A tyrosine on one strand of a cyclophilin-like domain-containing protein from the Terrabacteria group marked the target site, which also included a row of small strand residues and a loop bearing arginine and lysine. The binder was an antibody Fv. All structures and effects on binding described here were computed, and none was measured in a laboratory.

Target sequence: MKLYINDTLVPVIWEDNASTRSLMEDVSEGDMVISMSRYGGNEQVGSLRKQYRSNDKQMTTHNGDIVLYNSNNLVVFYGSNSWAYTKLGKIDLPEQEVTDLLSNEDVIITIKK

Starting design: VH: QVQLQESGPGLVKPSETLSLTCTVSGFSVSGDSWHWVRQAPGKGLEWLGVIFFFGYTKYNTPFTSRLTISVDTSKNQFSLKLSSVTAADTAVYYCAREFLNGLEHWGQGTLVTVSS VL: EIVLTQSPDFQSVTPKEKVTITCRASQSVYRLLHWYQQKPDQSPKLLIKHATSLESGIPSRFSGSGSGTDFTLTINSLEAEDAATYYCQQDLRKLFTFGQGTKLEIK

The two are predicted to dock like this:
Amino acid sequence: MKLYINDTLVPVIWEDNASTRSLMEDVSEGDMVISMSRYGGNEQVGSLRKQYRSNDKQMTTHNGDIVLYNSNNLVVFYGSNSWAYTKLGKIDLPEQEVTDLLSNEDVIITIKK
Amino acid sequence: QVQLQESGPGLVKPSETLSLTCTVSGFSVSGDSWHWVRQAPGKGLEWLGVIFFFGYTKYNTPFTSRLTISVDTSKNQFSLKLSSVTAADTAVYYCAREFLNGLEHWGQGTLVTVSS
Amino acid sequence: EIVLTQSPDFQSVTPKEKVTITCRASQSVYRLLHWYQQKPDQSPKLLIKHATSLESGIPSRFSGSGSGTDFTLTINSLEAEDAATYYCQQDLRKLFTFGQGTKLEIK
């Protein structure tokens, strides 16, 4: 899967779990476009088009983490939070580049095959 | 099944604050995003704003200085306050639930008239 | 602000006919466009999400198409109960706007 932030392709190390496999299946049928909103100075949050199978566990997130929240929200971090999430992947860029991509405006995330 | 019900005064005086509450049943207010939409008599739909499940708000540009949307999780409600109203704010006001990108559940709407 | 312009504003239609309503956005909204039906004295009802995805319980005579700036709602064989006002709505960056509406009346 390829992840774009506002049309910029970013490298992602994806987890291999039921959630990411379901995302890959949907993306194979068409690009996934998600309107995101900044929250708390730490994260971008956007609603997904359906509820995905999740396996939430208590974790502390870090800059670049990509998680599923409440089975139906994509969350991408440029800070940290401790809560129950299902990990989807991590952006493979230096922290300052991740922060520059995610902290300055509410972004559009596109996920493509 | 999710149900939404608007409540509040049907008549508000000019320059005062319009205050409405949406009571949510069948689902928790803390899990979704909640919208206010209005419709002036004989006119189209006008989006007012949203409060996200994480507490962030966005407002339609003309309303940013007058509009407040808030949530009360203990009562499973969310609210609208629109200050400094005029006759132009006379409309049917709807609350709505955004689920999976779209306003899937709507209240029945409540008419608010702004008049002396 | 993203402006949605619907065409036509009004159409008098005969049952069984194919009806097409268009929505044009002032800039690309990708596929983040939704369609609603509103009957007189009723709340709006979501018909289609993401330009093409028919909502559960909506008759299959309704369909949507398009992406970017140009979108179409089609009613393939009009029924009398389809007389209503139809709205497109975009949710790019969660700053919603609605089109001005298209009213369909039975001829």

Residues were numbered sequentially along each chain, not by an antibody scheme, with binder positions marked heavy or light. Each design was built on and compared with the best so far, termed the template.

Under F to P at heavy position 53, predicted binding was far worse. This CDR-H2 phenylalanine had rested against target V45, Y69 and N73. The variant could not be placed reliably, so the role of proline in this background remained unclear.

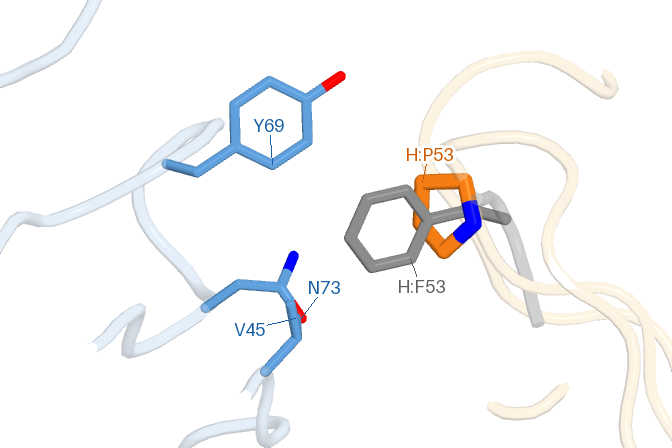
F to P at heavy position 53, with the old side chain gray, the new one orange, and target V45, Y69 and N73 blue. The close-ups each come from a single predicted structure, whose polar contacts are dashed; the discussion ignores those that don't recur across predictions.

For Y to D at light position 30, modelled binding deteriorated sharply relative to the template. The CDR-L1 tyrosine had covered target V33. No dependable complex emerged, but a short, charged side chain would plausibly suit that nonpolar surface poorly.

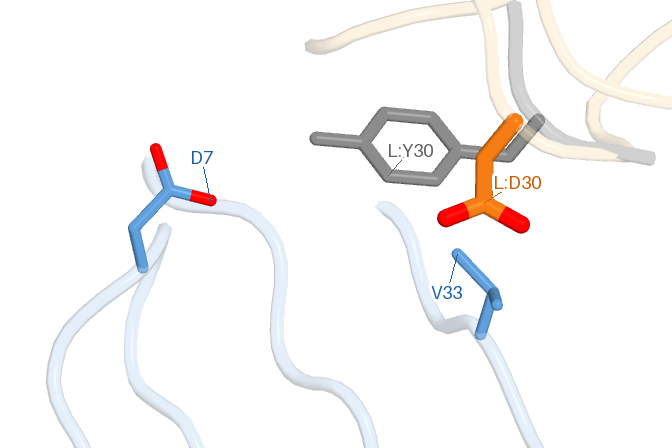
Y to D at light position 30, with target D7 and V33.

After N to D at heavy position 101 and R to I at light position 93, predicted binding deteriorated. Heavy N101 in CDR-H3 had hydrogen-bonded to the backbone of target S47. Light R93 in CDR-L3 had bonded to target S35 and D106 and touched I108. The variant's placement was uncertain, and the two effects could not be separated.

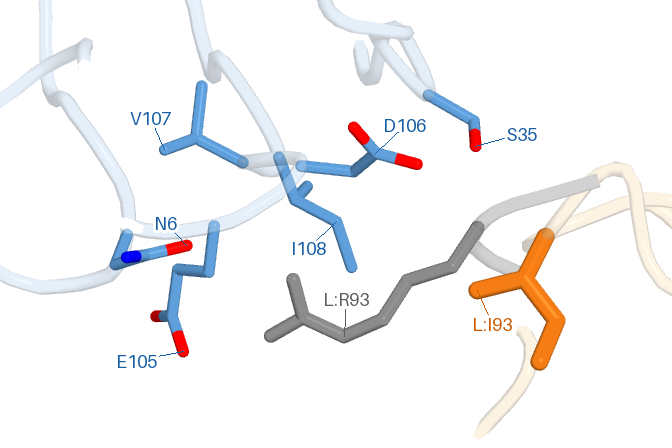
R to I at light position 93, with target S35, D106 and I108.

The design with R to Y at light position 31 outperformed the template in predicted binding and replaced it. The CDR-L1 arginine had hydrogen-bonded to the backbone of target D31. Tyrosine instead bonded to the backbone of target V33 and lay against that residue, a pairing of polar and nonpolar contact that probably suited the strand. Light S53 gained a hydrogen bond to target R49, while heavy F53 lost contact with target V45.

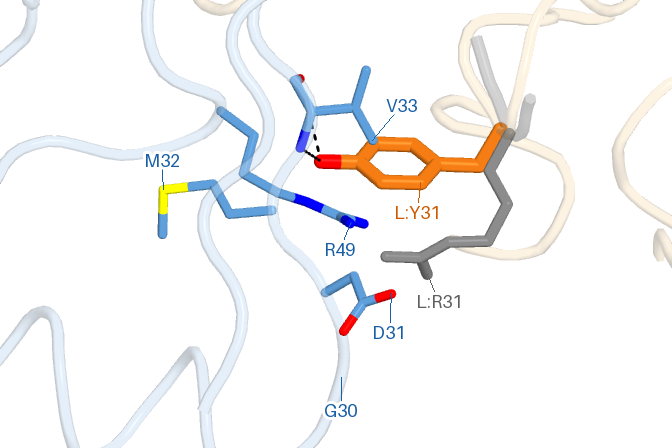
R to Y at light position 31, with target D31, V33 and R49.

Adding F to S at heavy position 54 and L to I at heavy position 100 was expected to make binding much weaker. In the starting complex, heavy F54 had met target Y39 and V45, and heavy L100 had lain along target R49 and K50. Loss of the ring or altered branching could have been responsible, but the variant gave no reliable geometry to distinguish them.

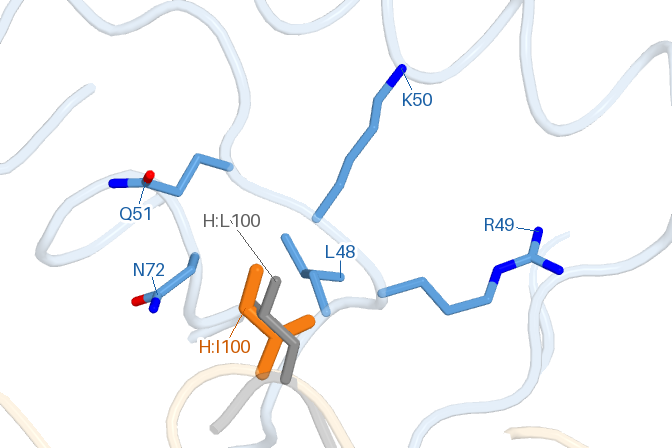
L to I at heavy position 100, with target R49, K50 and Q51.

Under N to L at heavy position 101, computed binding was essentially unaffected, and the template was retained. The asparagine had only grazed target S47, L48 and R49 in this template. Leucine leaned on target R49, and heavy F99 reached target Q51. These gains may have been offset by lost hydrogen bonds from light S53, D91 and R93 to target R49, S35 and N6, respectively.

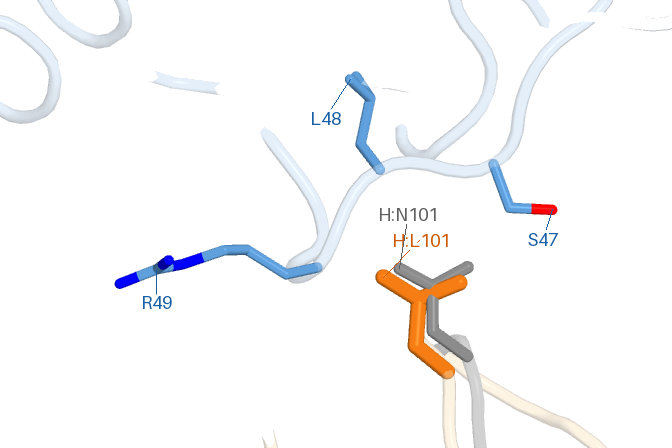
N to L at heavy position 101, with target S47, L48 and R49.

For N to L at heavy position 101 combined with Y to V at light position 31, predicted binding fell far below that of the template. Valine still touched target V33 but made no hydrogen bond to its backbone. Because the heavy substitution alone had been neutral, the loss pointed to removal of the tyrosine's ring and hydroxyl.

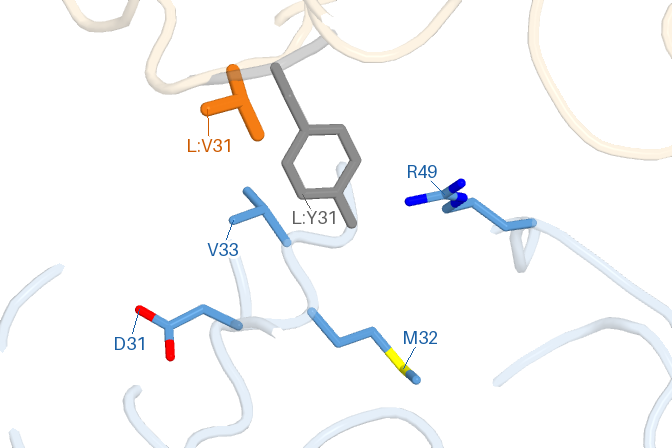
Y to V at light position 31, with target D31, V33 and R49.

Modelled binding after F to H at heavy position 99 and K to L at light position 94 deteriorated greatly. Heavy F99 had only brushed target N72, as had light K94 with target S35, S37 and S47. These marginal contacts did not explain so large a loss, and the variant's orientation was unresolved.

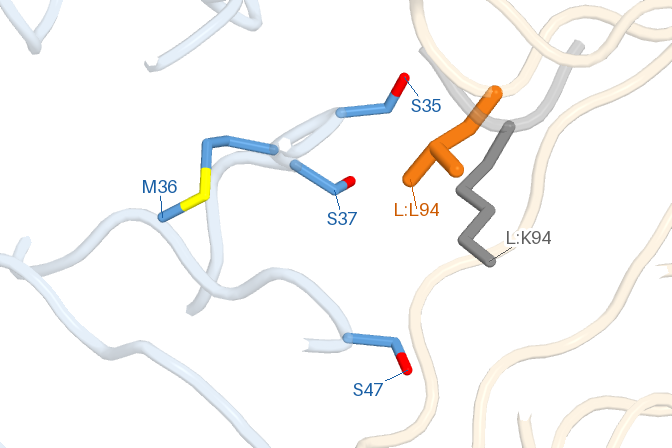
K to L at light position 94, with target S35, S37 and S47.

The design with D to N at light position 91 surpassed the template in predicted binding and was carried forward. Both residues bonded to target S35 through their own backbone, so that contact did not explain the gain. Removing the charge may have helped the loops settle: heavy G31 gained a backbone hydrogen bond to target N70, heavy F99 met target Q51, and light K94 met target S37.

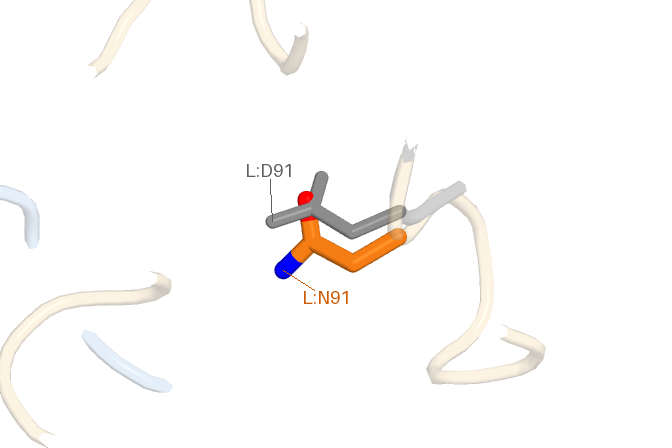
D to N at light position 91.

Adding F to P at heavy position 53 and L to R at light position 95 was predicted to tighten binding, and both entered the template. Proline kept the contact with target Y69 and exchanged target N73 for Y39, while heavy F54 reached target W83. Proline rings often stack well on aromatic side chains. Light position 95 had no steady target contact before or after. Since the same proline had fared badly in the starting design, its effect apparently depended on light R95, the earlier substitutions, or both.

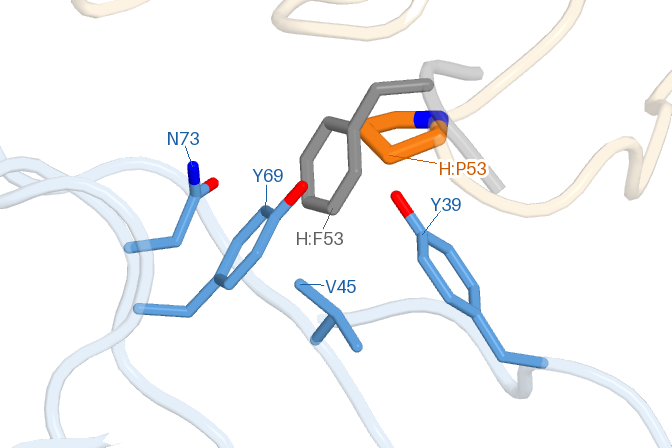
F to P at heavy position 53, with target Y39, V45, Y69 and N73.

Under Y to N at heavy position 56 and F to Y at heavy position 99, computed binding was worse. Heavy Y56 had covered target Y39 and G40; asparagine kept the former and bonded to the backbone of target R38. Heavy Y99 hydrogen-bonded to target Q51, where phenylalanine had simply rested. Although further polar contacts formed, heavy F52 and P53 both left target Y39 and heavy G31 lost its bond to target N70, which may have outweighed them.

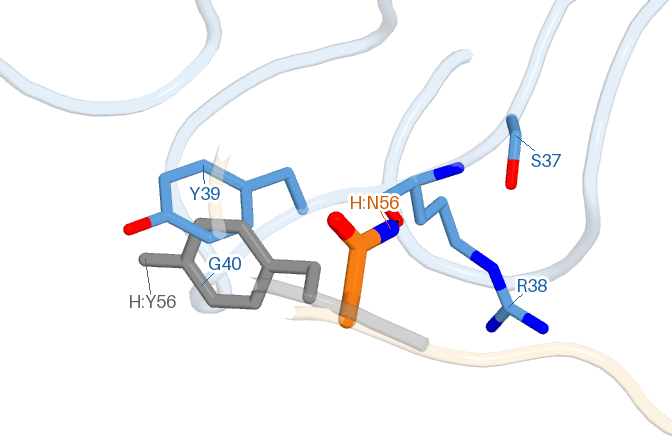
Y to N at heavy position 56, with target R38, Y39 and G40.

For Y to F at light position 31 and R to Y at light position 93, predicted binding declined relative to the template. Light F31 still lay against target V33 and R49, and light Y93 against target D106 and I108, with V107 added. The hydrogen bonds to the backbones of target V33 and D106 both disappeared, however, and either loss could have mattered.

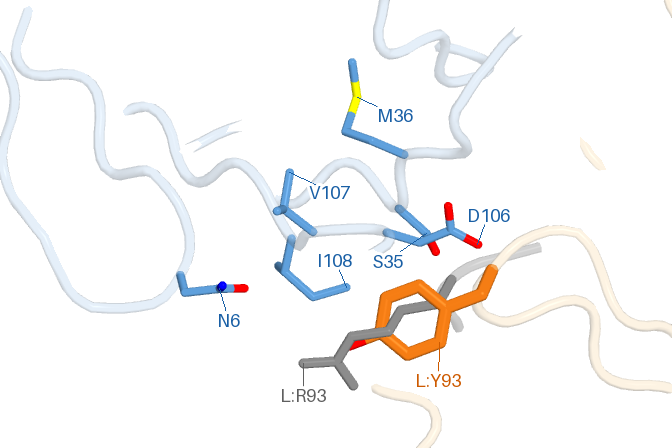
R to Y at light position 93, with target S35, D106, V107 and I108.

Modelled binding after N to T at light position 91 deteriorated. Threonine preserved the backbone bond to target S35, but light K94 traded its own bond to that serine for one to target S47, and heavy P53 lost target Y39. Neutrality alone therefore seemed insufficient here, and asparagine's shape may also have counted.

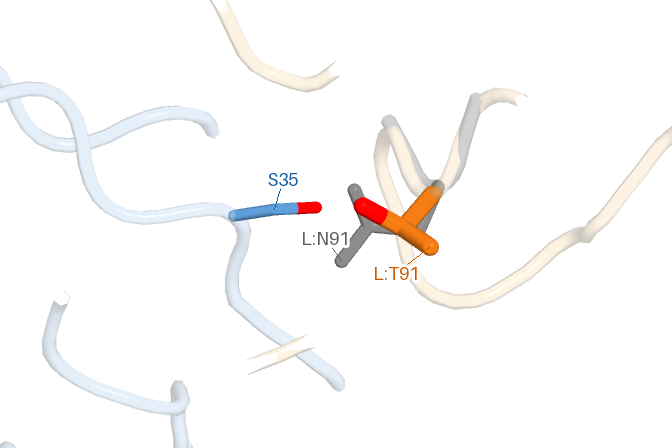
N to T at light position 91, with target S35.

The design with P to M at heavy position 53 and H to Y at light position 50 underperformed the template in predicted binding. Methionine added contact with target V45 and a backbone bond to target Y39, and tyrosine met target R49 as histidine had. Elsewhere, heavy F52 lost target S37 and light K94 lost its bond to target S35, suggesting an indirect cost attributable to neither substitution alone on this evidence.

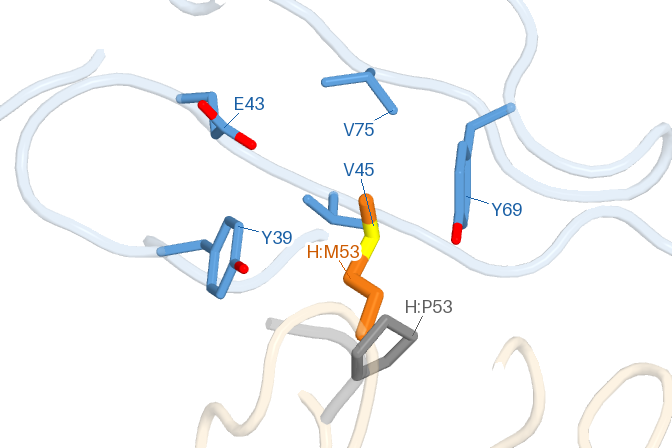
P to M at heavy position 53, with target Y39, V45 and Y69.

Adding S to E at light position 53 was expected to make no appreciable difference to binding, and the template was kept. This CDR-L2 residue's hydrogen bond to target R49 became a salt bridge, whose benefit was perhaps cancelled by the cost of shedding water from the charges.

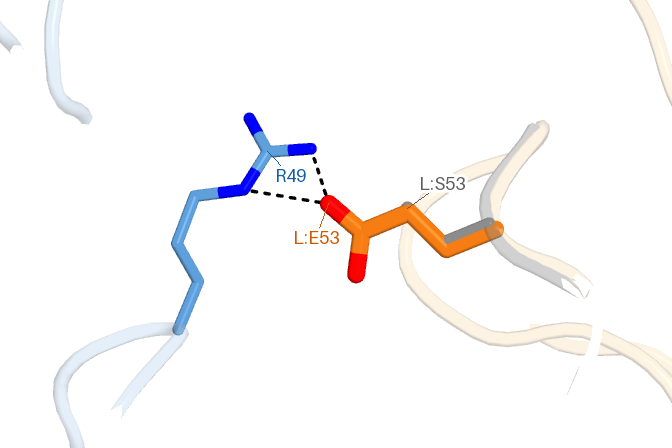
S to E at light position 53, with target R49.

The best design overall carried F to P at heavy position 53, R to Y at light position 31, D to N at light position 91 and L to R at light position 95. Its interface was modelled confidently, and its predicted binding far exceeded that of the starting design.

Final design: VH: QVQLQESGPGLVKPSETLSLTCTVSGFSVSGDSWHWVRQAPGKGLEWLGVIFPFGYTKYNTPFTSRLTISVDTSKNQFSLKLSSVTAADTAVYYCAREFLNGLEHWGQGTLVTVSS VL: EIVLTQSPDFQSVTPKEKVTITCRASQSVYYLLHWYQQKPDQSPKLLIKHATSLESGIPSRFSGSGSGTDFTLTINSLEAEDAATYYCQQNLRKRFTFGQGTKLEIK

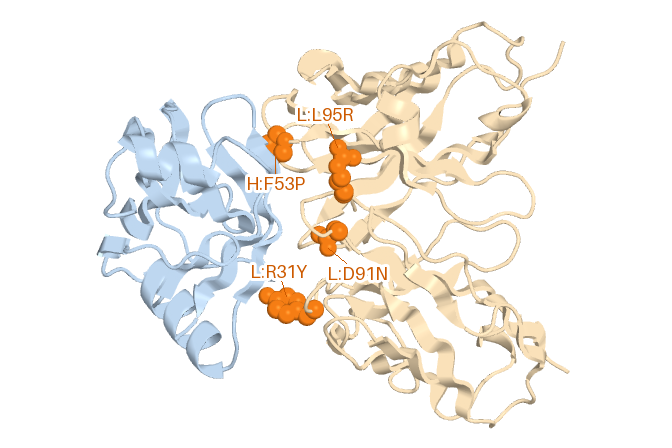
The final complex, with the target pale blue, the binder pale orange, and side chains that differ from the start as orange spheres.

Overall, the predictions favored a binder that covered the target's nonpolar side chains while hydrogen-bonding to its backbone. Target V33 was best served by tyrosines at light positions 30 and 31. Light N91, R93 and K94 held target S35 through their backbones, with the arginine also reaching target D106. Around target Y39, Y69 and W83, the preferred arrangement was aromatic rings at heavy positions 52, 54 and 56, with proline at 53 favored only alongside the final light-chain substitutions. Heavy F99 and L100 covered the target loop from R49 to Q51, and heavy K58 paired with target D106.

The predictions argued against aspartate at light position 30, valine at light 31, threonine at light 91 and, less certainly because they came in pairs, substitutions removing the rings at heavy 54 or 56. Extra nonpolar contact or a salt bridge at target R49 brought no predicted gain.